A nanobody against fluorescence recovery protein

The starting design is a 118-residue nanobody that sits on a mostly helical patch near the C-terminus of fluorescence recovery protein. Every structure and binding effect described here is computed rather than measured.

The target: MQVSDVEWSQAEQTIAKAAFEKAYEREMNALIEQVRGQASTIETLKDVWQLHDFLSAKRHDMDGKYDYQYASLIFVFATLVKEGWLYLDELEGLAADKLMKVAVLSRME

The starting nanobody: EVQLVESGGGLVQAGGSLRLSCAASGFTSSKYLSGWYRQAPGKQRVVVASIVNSGDTYYPDSVKGRFTISRDNAKNTVYLQMNSLKPEDTAVYYCAKVDMGRRMSLHWGQGTQVTVSS

Here is the predicted structure of the unmutated complex.
Amino acid sequence: MQVSDVEWSQAEQTIAKAAFEKAYEREMNALIEQVRGQASTIETLKDVWQLHDFLSAKRHDMDGKYDYQYASLIFVFATLVKEGWLYLDELEGLAADKLMKVAVLSRME
Amino acid sequence: EVQLVESGGGLVQAGGSLRLSCAASGFTSSKYLSGWYRQAPGKQRVVVASIVNSGDTYYPDSVKGRFTISRDNAKNTVYLQMNSLKPEDTAVYYCAKVDMGRRMSLHWGQGTQVTVSS
């Protein structure tokens, strides 16, 4: 059963939006800090291209991962929990099926 | 050390009932989910019931009205009452518990076989 077929209540929408935005802010802040650190150690043109390659890959990752569509949200949250940008208890208030699906999917390889 | 032990499986005729138990030891979280999953031969493991800390429950349509999840927090035990059993309910049944704390963890029991004969 795809959890994406399940309706999201207004209360659940509020929880989902807050969790999504919190995870994005955490990852954004971590990225900014990492860029600042890498930039401080640039010495050669090769270092500059390595930073470019890192940013290109990271932007692609974030653009694909942060997909705020209700059909995608269970998978989005499972990915964010797996990667450590979101804690499962920040989704407290979601229905039992949604919480369990996020928990199980976040542990899948 | 968290351990989940299922019991109560067995052979039953169609239309019959079974009650599964899942006793947890070493599980002390104040925020948790509990659930029952089943896996038929050659199939993926799928949810048949879950319960959140508040007491809210979930059942897929295939078992709704026939299966009931419940818990006894004093015994650290979760139950699955299965009524009106059908041959398609034949599977290995697993209990699962999720600690919803900052270090989220998911624990599975070893499974108990349920066989429903026609």

Numbering is sequential along each chain, with no antibody scheme. The binder's Leu33, Tyr37, Val98, Leu106 and Trp108 cover a nonpolar stripe of target Leu99, Met100, Ala103 and Val104. CDR2 rests on target Ala96 and Asp97, CDR3 reaches target Leu88 and Arg107, and binder Lys31 forms a salt bridge with target Glu92. Each trial makes replacements in the best binder so far, the incumbent.

Are p.Tyr58Lys, p.Met100Tyr and p.Arg102Tyr expected to enhance or reduce affinity? To reduce it sharply. Binder Met100 lies against target Leu88, Glu92 and Leu99, where a rigid ring may fit less well than a flexible chain. The variant has no reliable pose, so this is only an inference.

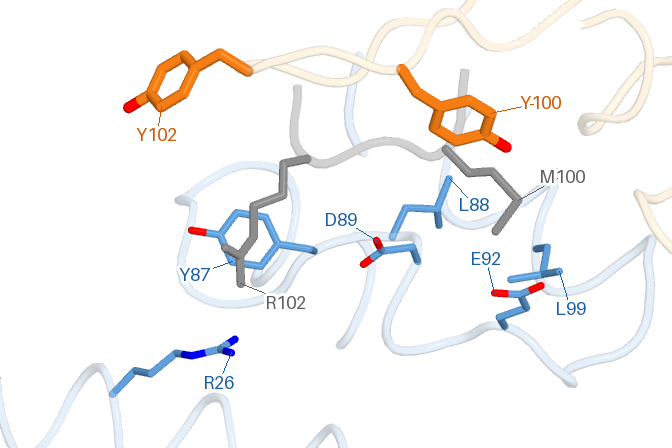
Replacements p.Met100Tyr and p.Arg102Tyr on the earlier pose near target Tyr87, Leu88 and Leu99, with old side chains gray, new ones orange and target residues blue. Dashes in these pictures mark polar contacts in a single prediction; only those that persist from model to model count as bonds in the text.

Do p.Ser50Arg, p.Tyr58Gln and p.Leu106Asn hold the target more firmly than the incumbent does? No, far less firmly, by prediction. No convincing complex emerges. Arginine may crowd the spot where a small serine meets target Ala96, while asparagine offers a polar group to target Val104.

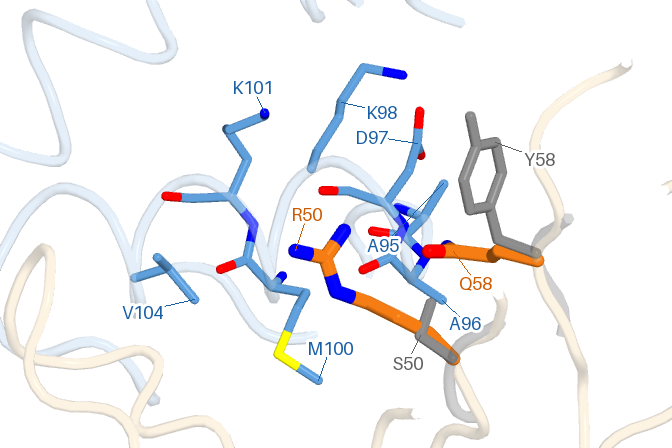
Replacements p.Ser50Arg and p.Tyr58Gln on the earlier pose, near target Ala96 and Asp97.

Does pairing p.Leu33Val with p.Arg102Pro weaken binding? Yes, predicted binding falls steeply, and the placement becomes uncertain. Valine may not reach target Leu99 and Met100 as leucine does, and proline could bend CDR3 where the arginine leans on target Tyr87.

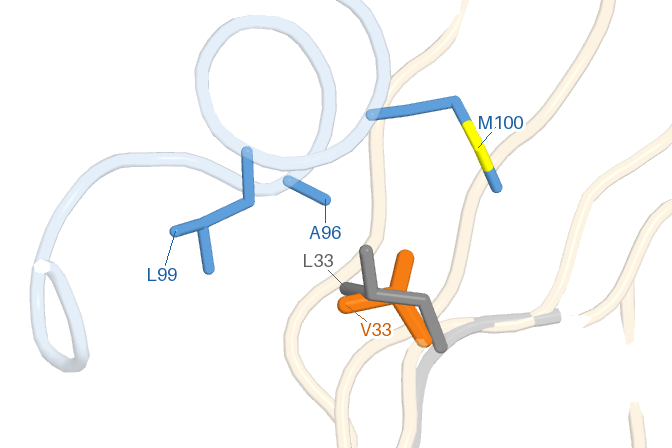
Replacement p.Leu33Val beside target Ala96, Leu99 and Met100.

Are p.Gly35Ile, p.Tyr58Asn and p.Leu106Phe a gain or a loss? A large predicted loss, with no dependable pose. Bulk is a plausible cause: binder Gly35 already grazes target Met100, and phenylalanine needs more room than leucine against target Val104 and Arg107.

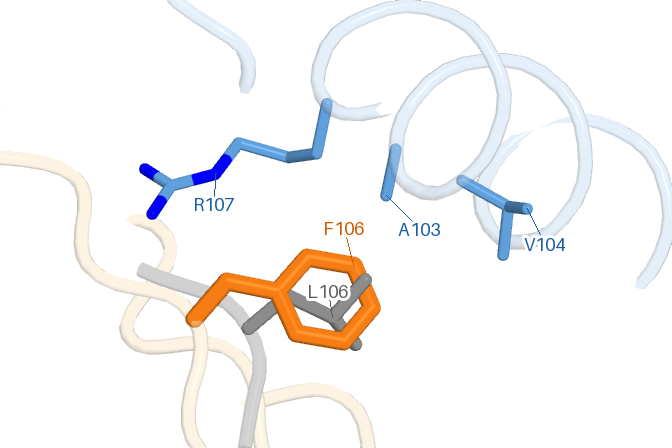
Replacement p.Leu106Phe beside target Ala103, Val104 and Arg107.

Up, down or flat: where do p.Lys31His, p.Leu33Ile and p.Asp56Trp send predicted binding? Far down. Mostly neutral histidine would give up the salt bridge to target Glu92, and tryptophan adds bulk near target Ala96. Without a trustworthy complex, the three effects cannot be separated.

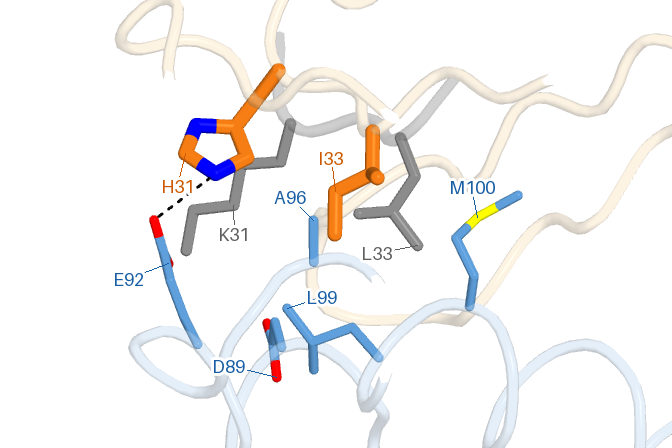
Replacements p.Leu33Ile and p.Lys31His near target Glu92, Leu99 and Met100.

Would p.Leu33Phe, p.Asp56Leu and p.Leu106His disrupt binding? Yes, severely in the model, which cannot settle on a pose. Two binder leucines on the nonpolar stripe become flat rings, which may fit poorly against target Leu99, Met100 and Val104.

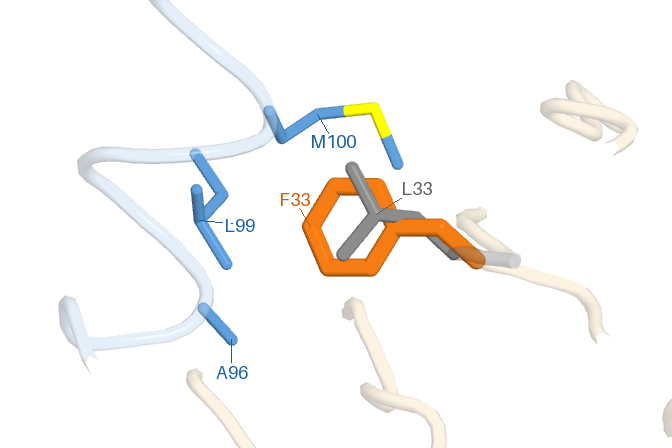
Replacement p.Leu33Phe on the earlier pose, near target Ala96, Leu99 and Met100.

Should we expect p.Leu33Ile with p.Asn53Tyr to raise or lower affinity? To raise it, and both enter the incumbent. In CDR2, Asn53 has no lasting target contact, whereas the longer tyrosine lies against target Glu92 and hydrogen-bonds to it. Binder Ile33 keeps leucine's contacts with target Leu99 and Met100. Nearby, binder Val52 gains target Leu99, and binder Asp56 hydrogen-bonds to the backbone of target Ala96. The added contacts may explain the gain, though neither replacement is tested alone.

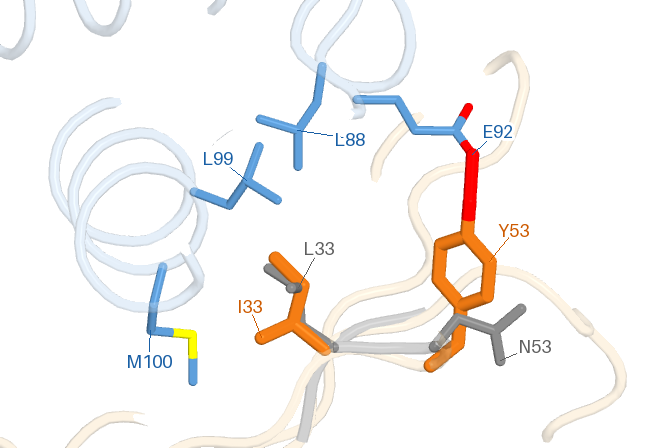
Replacements p.Leu33Ile and p.Asn53Tyr with target Glu92, Leu99 and Met100.

Is the target held more firmly with p.Thr57Phe, p.Met100Tyr and p.Leu106Glu? No, the predicted grip is much looser, with no clear pose. Tyrosine may disturb methionine's fit against target Leu88 and Leu99. Glutamate could pair with target Arg107, but would also put a charge against nonpolar target Val104.

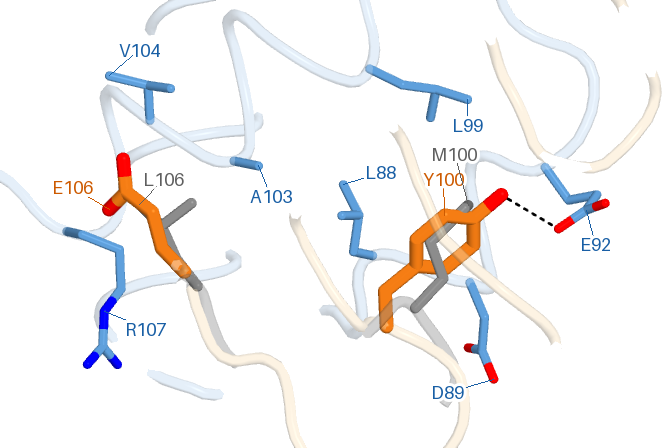
Replacements p.Met100Tyr and p.Leu106Glu near target Leu88, Leu99, Val104 and Arg107.

Do p.Lys31Arg, p.Ile33Arg and p.Ser34Arg weaken binding? Yes, greatly, according to a prediction that leaves the docking unresolved. Of these CDR1 arginines, the one at 33 looks hardest to accommodate, since it brings a long, charged chain to target Leu99 and Met100.

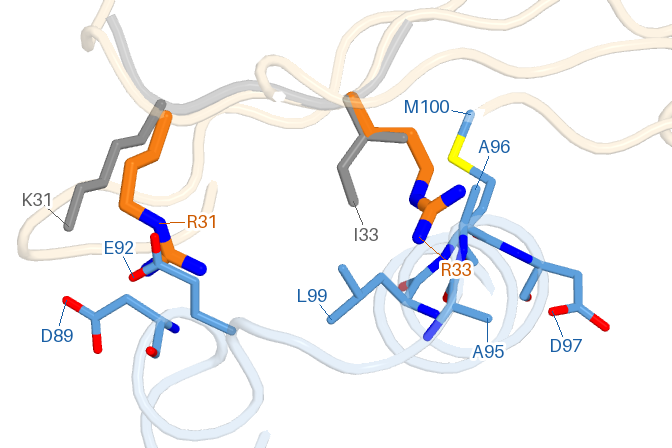
Replacements p.Ile33Arg and p.Lys31Arg on the earlier pose, near target Glu92, Leu99 and Met100.

Is p.Tyr53Arg with p.Ser105Asp a gain or a loss? A heavy computed loss. The charges look complementary, with arginine near target Glu92 and aspartate near target Arg107, yet no credible complex forms. Tyrosine's contact with that glutamate is given up, but the contacts do not establish the cause.

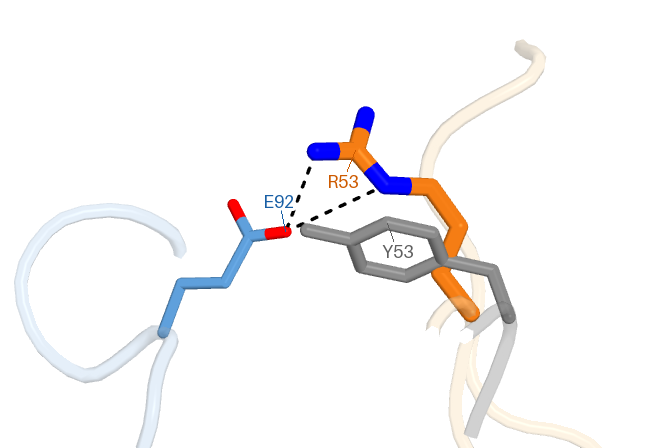
Replacement p.Tyr53Arg beside target Glu92.

Does predicted binding go up, go down or stay flat with p.Tyr53Asn and p.Arg102Pro? Down, by a lot. Binder position 53 lets go of target Glu92, and the recently gained contacts of binder Val52 and Asp56 vanish, although binder Val98 picks up target Met100. The replaced arginine only brushes target Tyr87 and Asp89, so any harm from proline may come through the shape of CDR3.

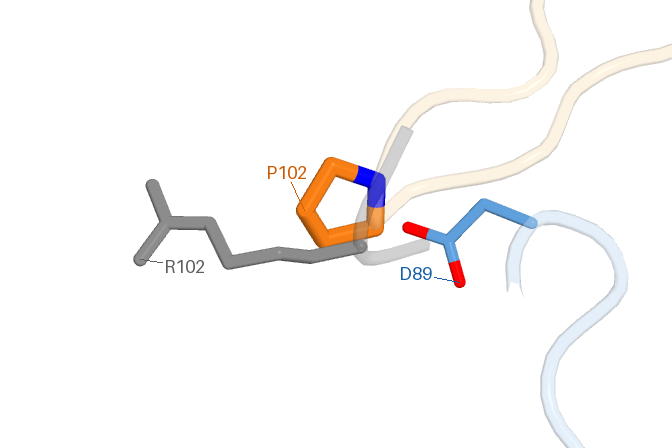
Replacement p.Arg102Pro near target Asp89.

Would p.Lys31Gly, p.Val52Asp and p.Leu106Met disrupt binding? Yes, the predicted disruption is large, and no firm pose remains. Glycine cannot form the salt bridge to target Glu92, and aspartate puts charge where valine touches target Ala96 and Leu99. Either could mask the effect of the milder methionine replacement.

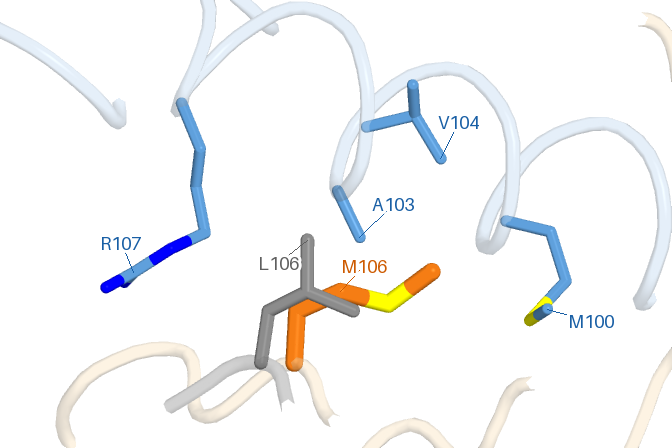
Replacement p.Leu106Met beside target Ala103, Val104 and Arg107.

Are p.Tyr58Lys and p.Met100Gly expected to enhance or reduce affinity? To reduce it greatly. The nanobody adopts a different pose, with its Lys58 near the like charge of target Arg36 and its Gly100 skimming target Gln34, Gln38 and Phe54. Losing tyrosine's packing at target Ala96 and Asp97, along with methionine's at target Leu88 and Leu99, may destabilize the original arrangement.

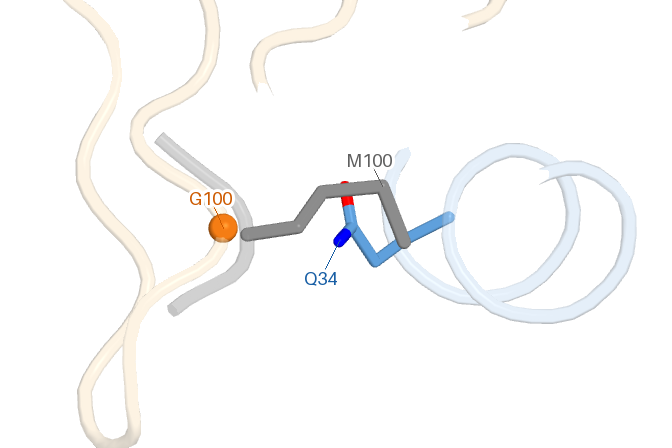
Replacement p.Met100Gly near target Gln34, with the old binder laid onto the new pose.

Do p.Ser29Ala, p.Tyr32Asn and p.Tyr58Glu leave the target more firmly bound? Yes, more firmly by prediction, and all three join the incumbent. Binder Glu58 keeps tyrosine's contacts with target Ala96 and Asp97 and adds target Ala95. Binder Ser50 now meets target Ala96 and hydrogen-bonds to the backbone of target Asp97, while binder Val98 gains target Met100.

There are costs too. Binder Glu58 sits near the like charge of target Asp97, binder Asp56 loses its hydrogen bond, and binder Val52 and Met100 lose target Leu99 and Leu88, respectively. Neither CDR1 position makes steady contact before or after. A subtle reseating may help, but the contacts do not fully explain the gain.

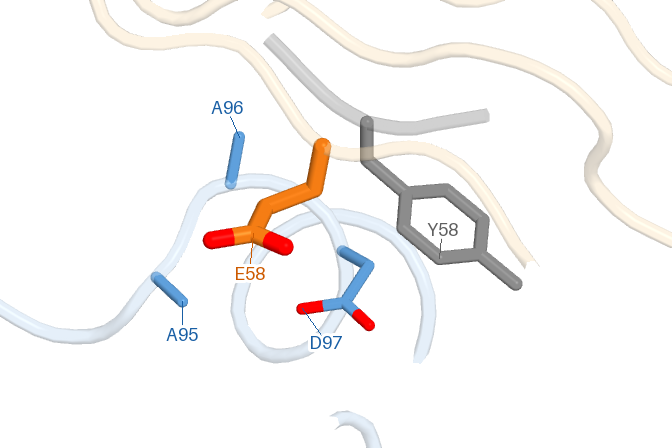
Replacement p.Tyr58Glu beside target Ala95, Ala96 and Asp97.

Does p.Ile51Thr with p.Tyr53Ala weaken binding? No, predicted binding looks about the same, and the incumbent stays. Binder position 51 hardly touches the target either way. Alanine loses tyrosine's hold on target Glu92, but binder Lys31 now packs there, binder Asp56 regains its hydrogen bond and binder Met100 returns to target Leu88. These shifts may compensate, suggesting that the tyrosine is dispensable here.

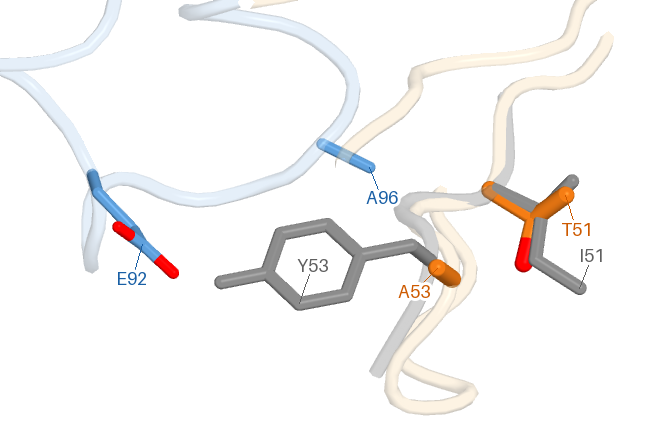
Replacements p.Tyr53Ala and p.Ile51Thr near target Glu92 and Ala96.

Do p.Ile33Tyr, p.Ile51Phe and p.Glu58Asn amount to a gain or a loss? A major predicted loss, with the binder's placement in doubt. Tyrosine may be too large for isoleucine's spot on target Leu99 and Met100, and the other replacements could unsettle CDR2 over target Ala96.

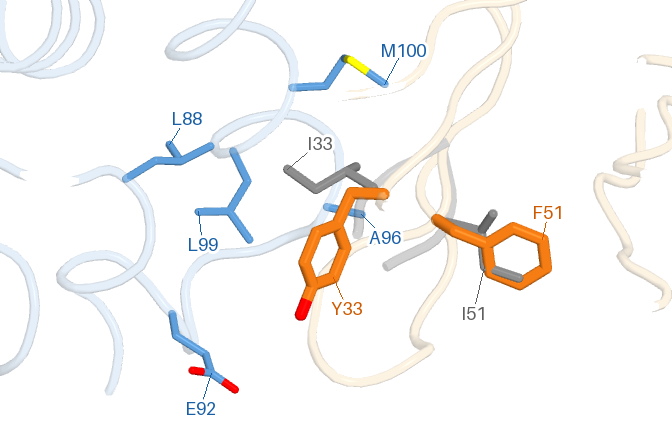
Replacements p.Ile33Tyr and p.Ile51Phe on the earlier pose, near target Ala96, Leu99 and Met100.

Up, down or flat for p.Ser50Asn with p.Met104Glu? Modelled binding goes far down, and no reliable pose is found. Asparagine may spoil serine's close fit to the backbone of target Asp97. Glutamate brings charge to where methionine touches target Leu88 and Ala103, a cost that nearby target Arg107 may not repay.

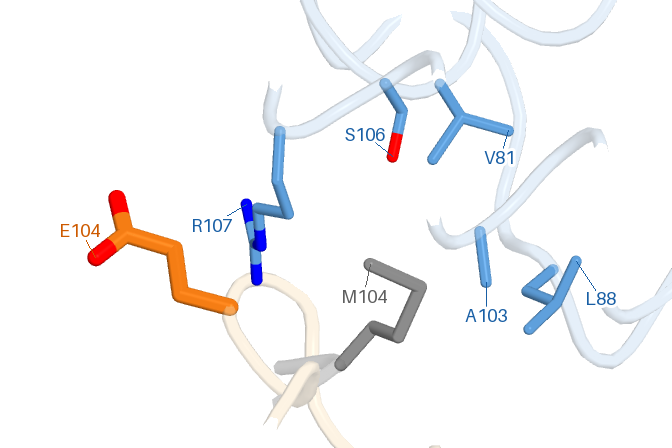
Replacement p.Met104Glu on the earlier pose, near target Leu88, Ala103 and Arg107.

Would p.Thr57Pro, p.Val98Pro and p.Leu106Gly disrupt binding? Yes, badly, in a prediction that yields no convincing complex. Glycine removes the side chain covering target Val104 and Arg107. The prolines may distort the binder's backbone, including where its Val98 meets target Met100 and Ala103.

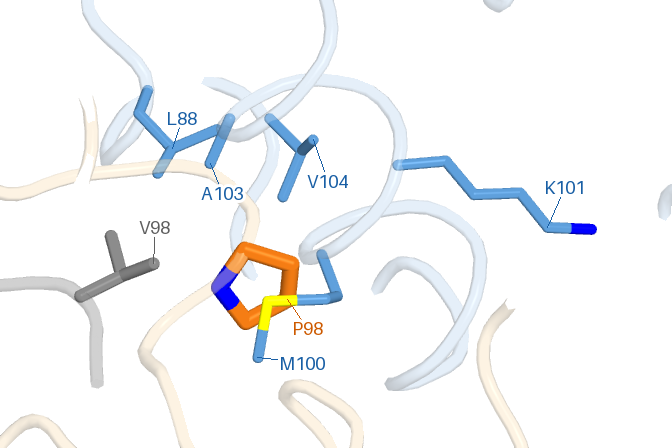
Replacement p.Val98Pro on the earlier pose, near target Met100, Ala103 and Val104.

Is p.Val98Lys with p.Met104Leu expected to enhance or reduce affinity? To reduce it sharply, leaving the pose undetermined. Lysine would probably bury a charge against target Met100 and Ala103, and branched leucine may not follow methionine's path between target Leu88 and Arg107.

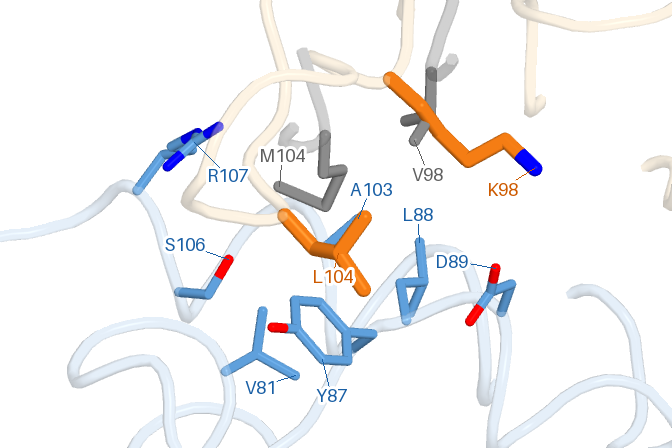
Replacements p.Met104Leu and p.Val98Lys on the earlier pose, near target Leu88, Ala103 and Arg107.

The best design overall carries p.Ser29Ala, p.Tyr32Asn, p.Leu33Ile, p.Asn53Tyr and p.Tyr58Glu. It is predicted to bind far better than the start, with a confidently modelled interface.

Its sequence: EVQLVESGGGLVQAGGSLRLSCAASGFTASKNISGWYRQAPGKQRVVVASIVYSGDTEYPDSVKGRFTISRDNAKNTVYLQMNSLKPEDTAVYYCAKVDMGRRMSLHWGQGTQVTVSS

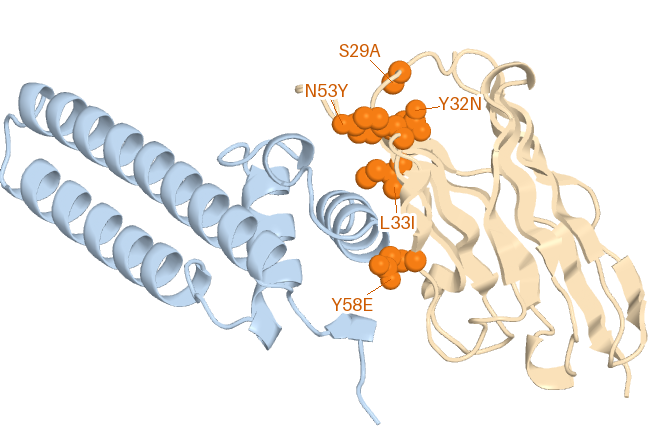
The final complex, with the target pale blue, the binder pale orange and side chains that differ from the start as orange spheres.

For this target, the predictions favor nonpolar cover over its Leu88, Leu99, Met100, Ala103 and Val104. The binder supplies that with aliphatic Ile33, Val98 and Leu106, flexible Met100 and Met104, and the framework rings of Tyr37 and Trp108. Around the edge, they favor positive binder Lys31 and Arg102 opposite target Glu92 and Asp89, and small binder Ser50 and Val52 over target Ala96. Binder Tyr53 and Glu58 each arrive in an improved design, although the tyrosine appears replaceable and the glutamate is never tested alone.

The predictions disfavor new charges or bulky rings on the nonpolar patch, proline or glycine in place of CDR3 contact residues, and loss of the binder's Lys31. Because every trial combines replacements, these are trends across variants, and the effect of any single residue remains an inference.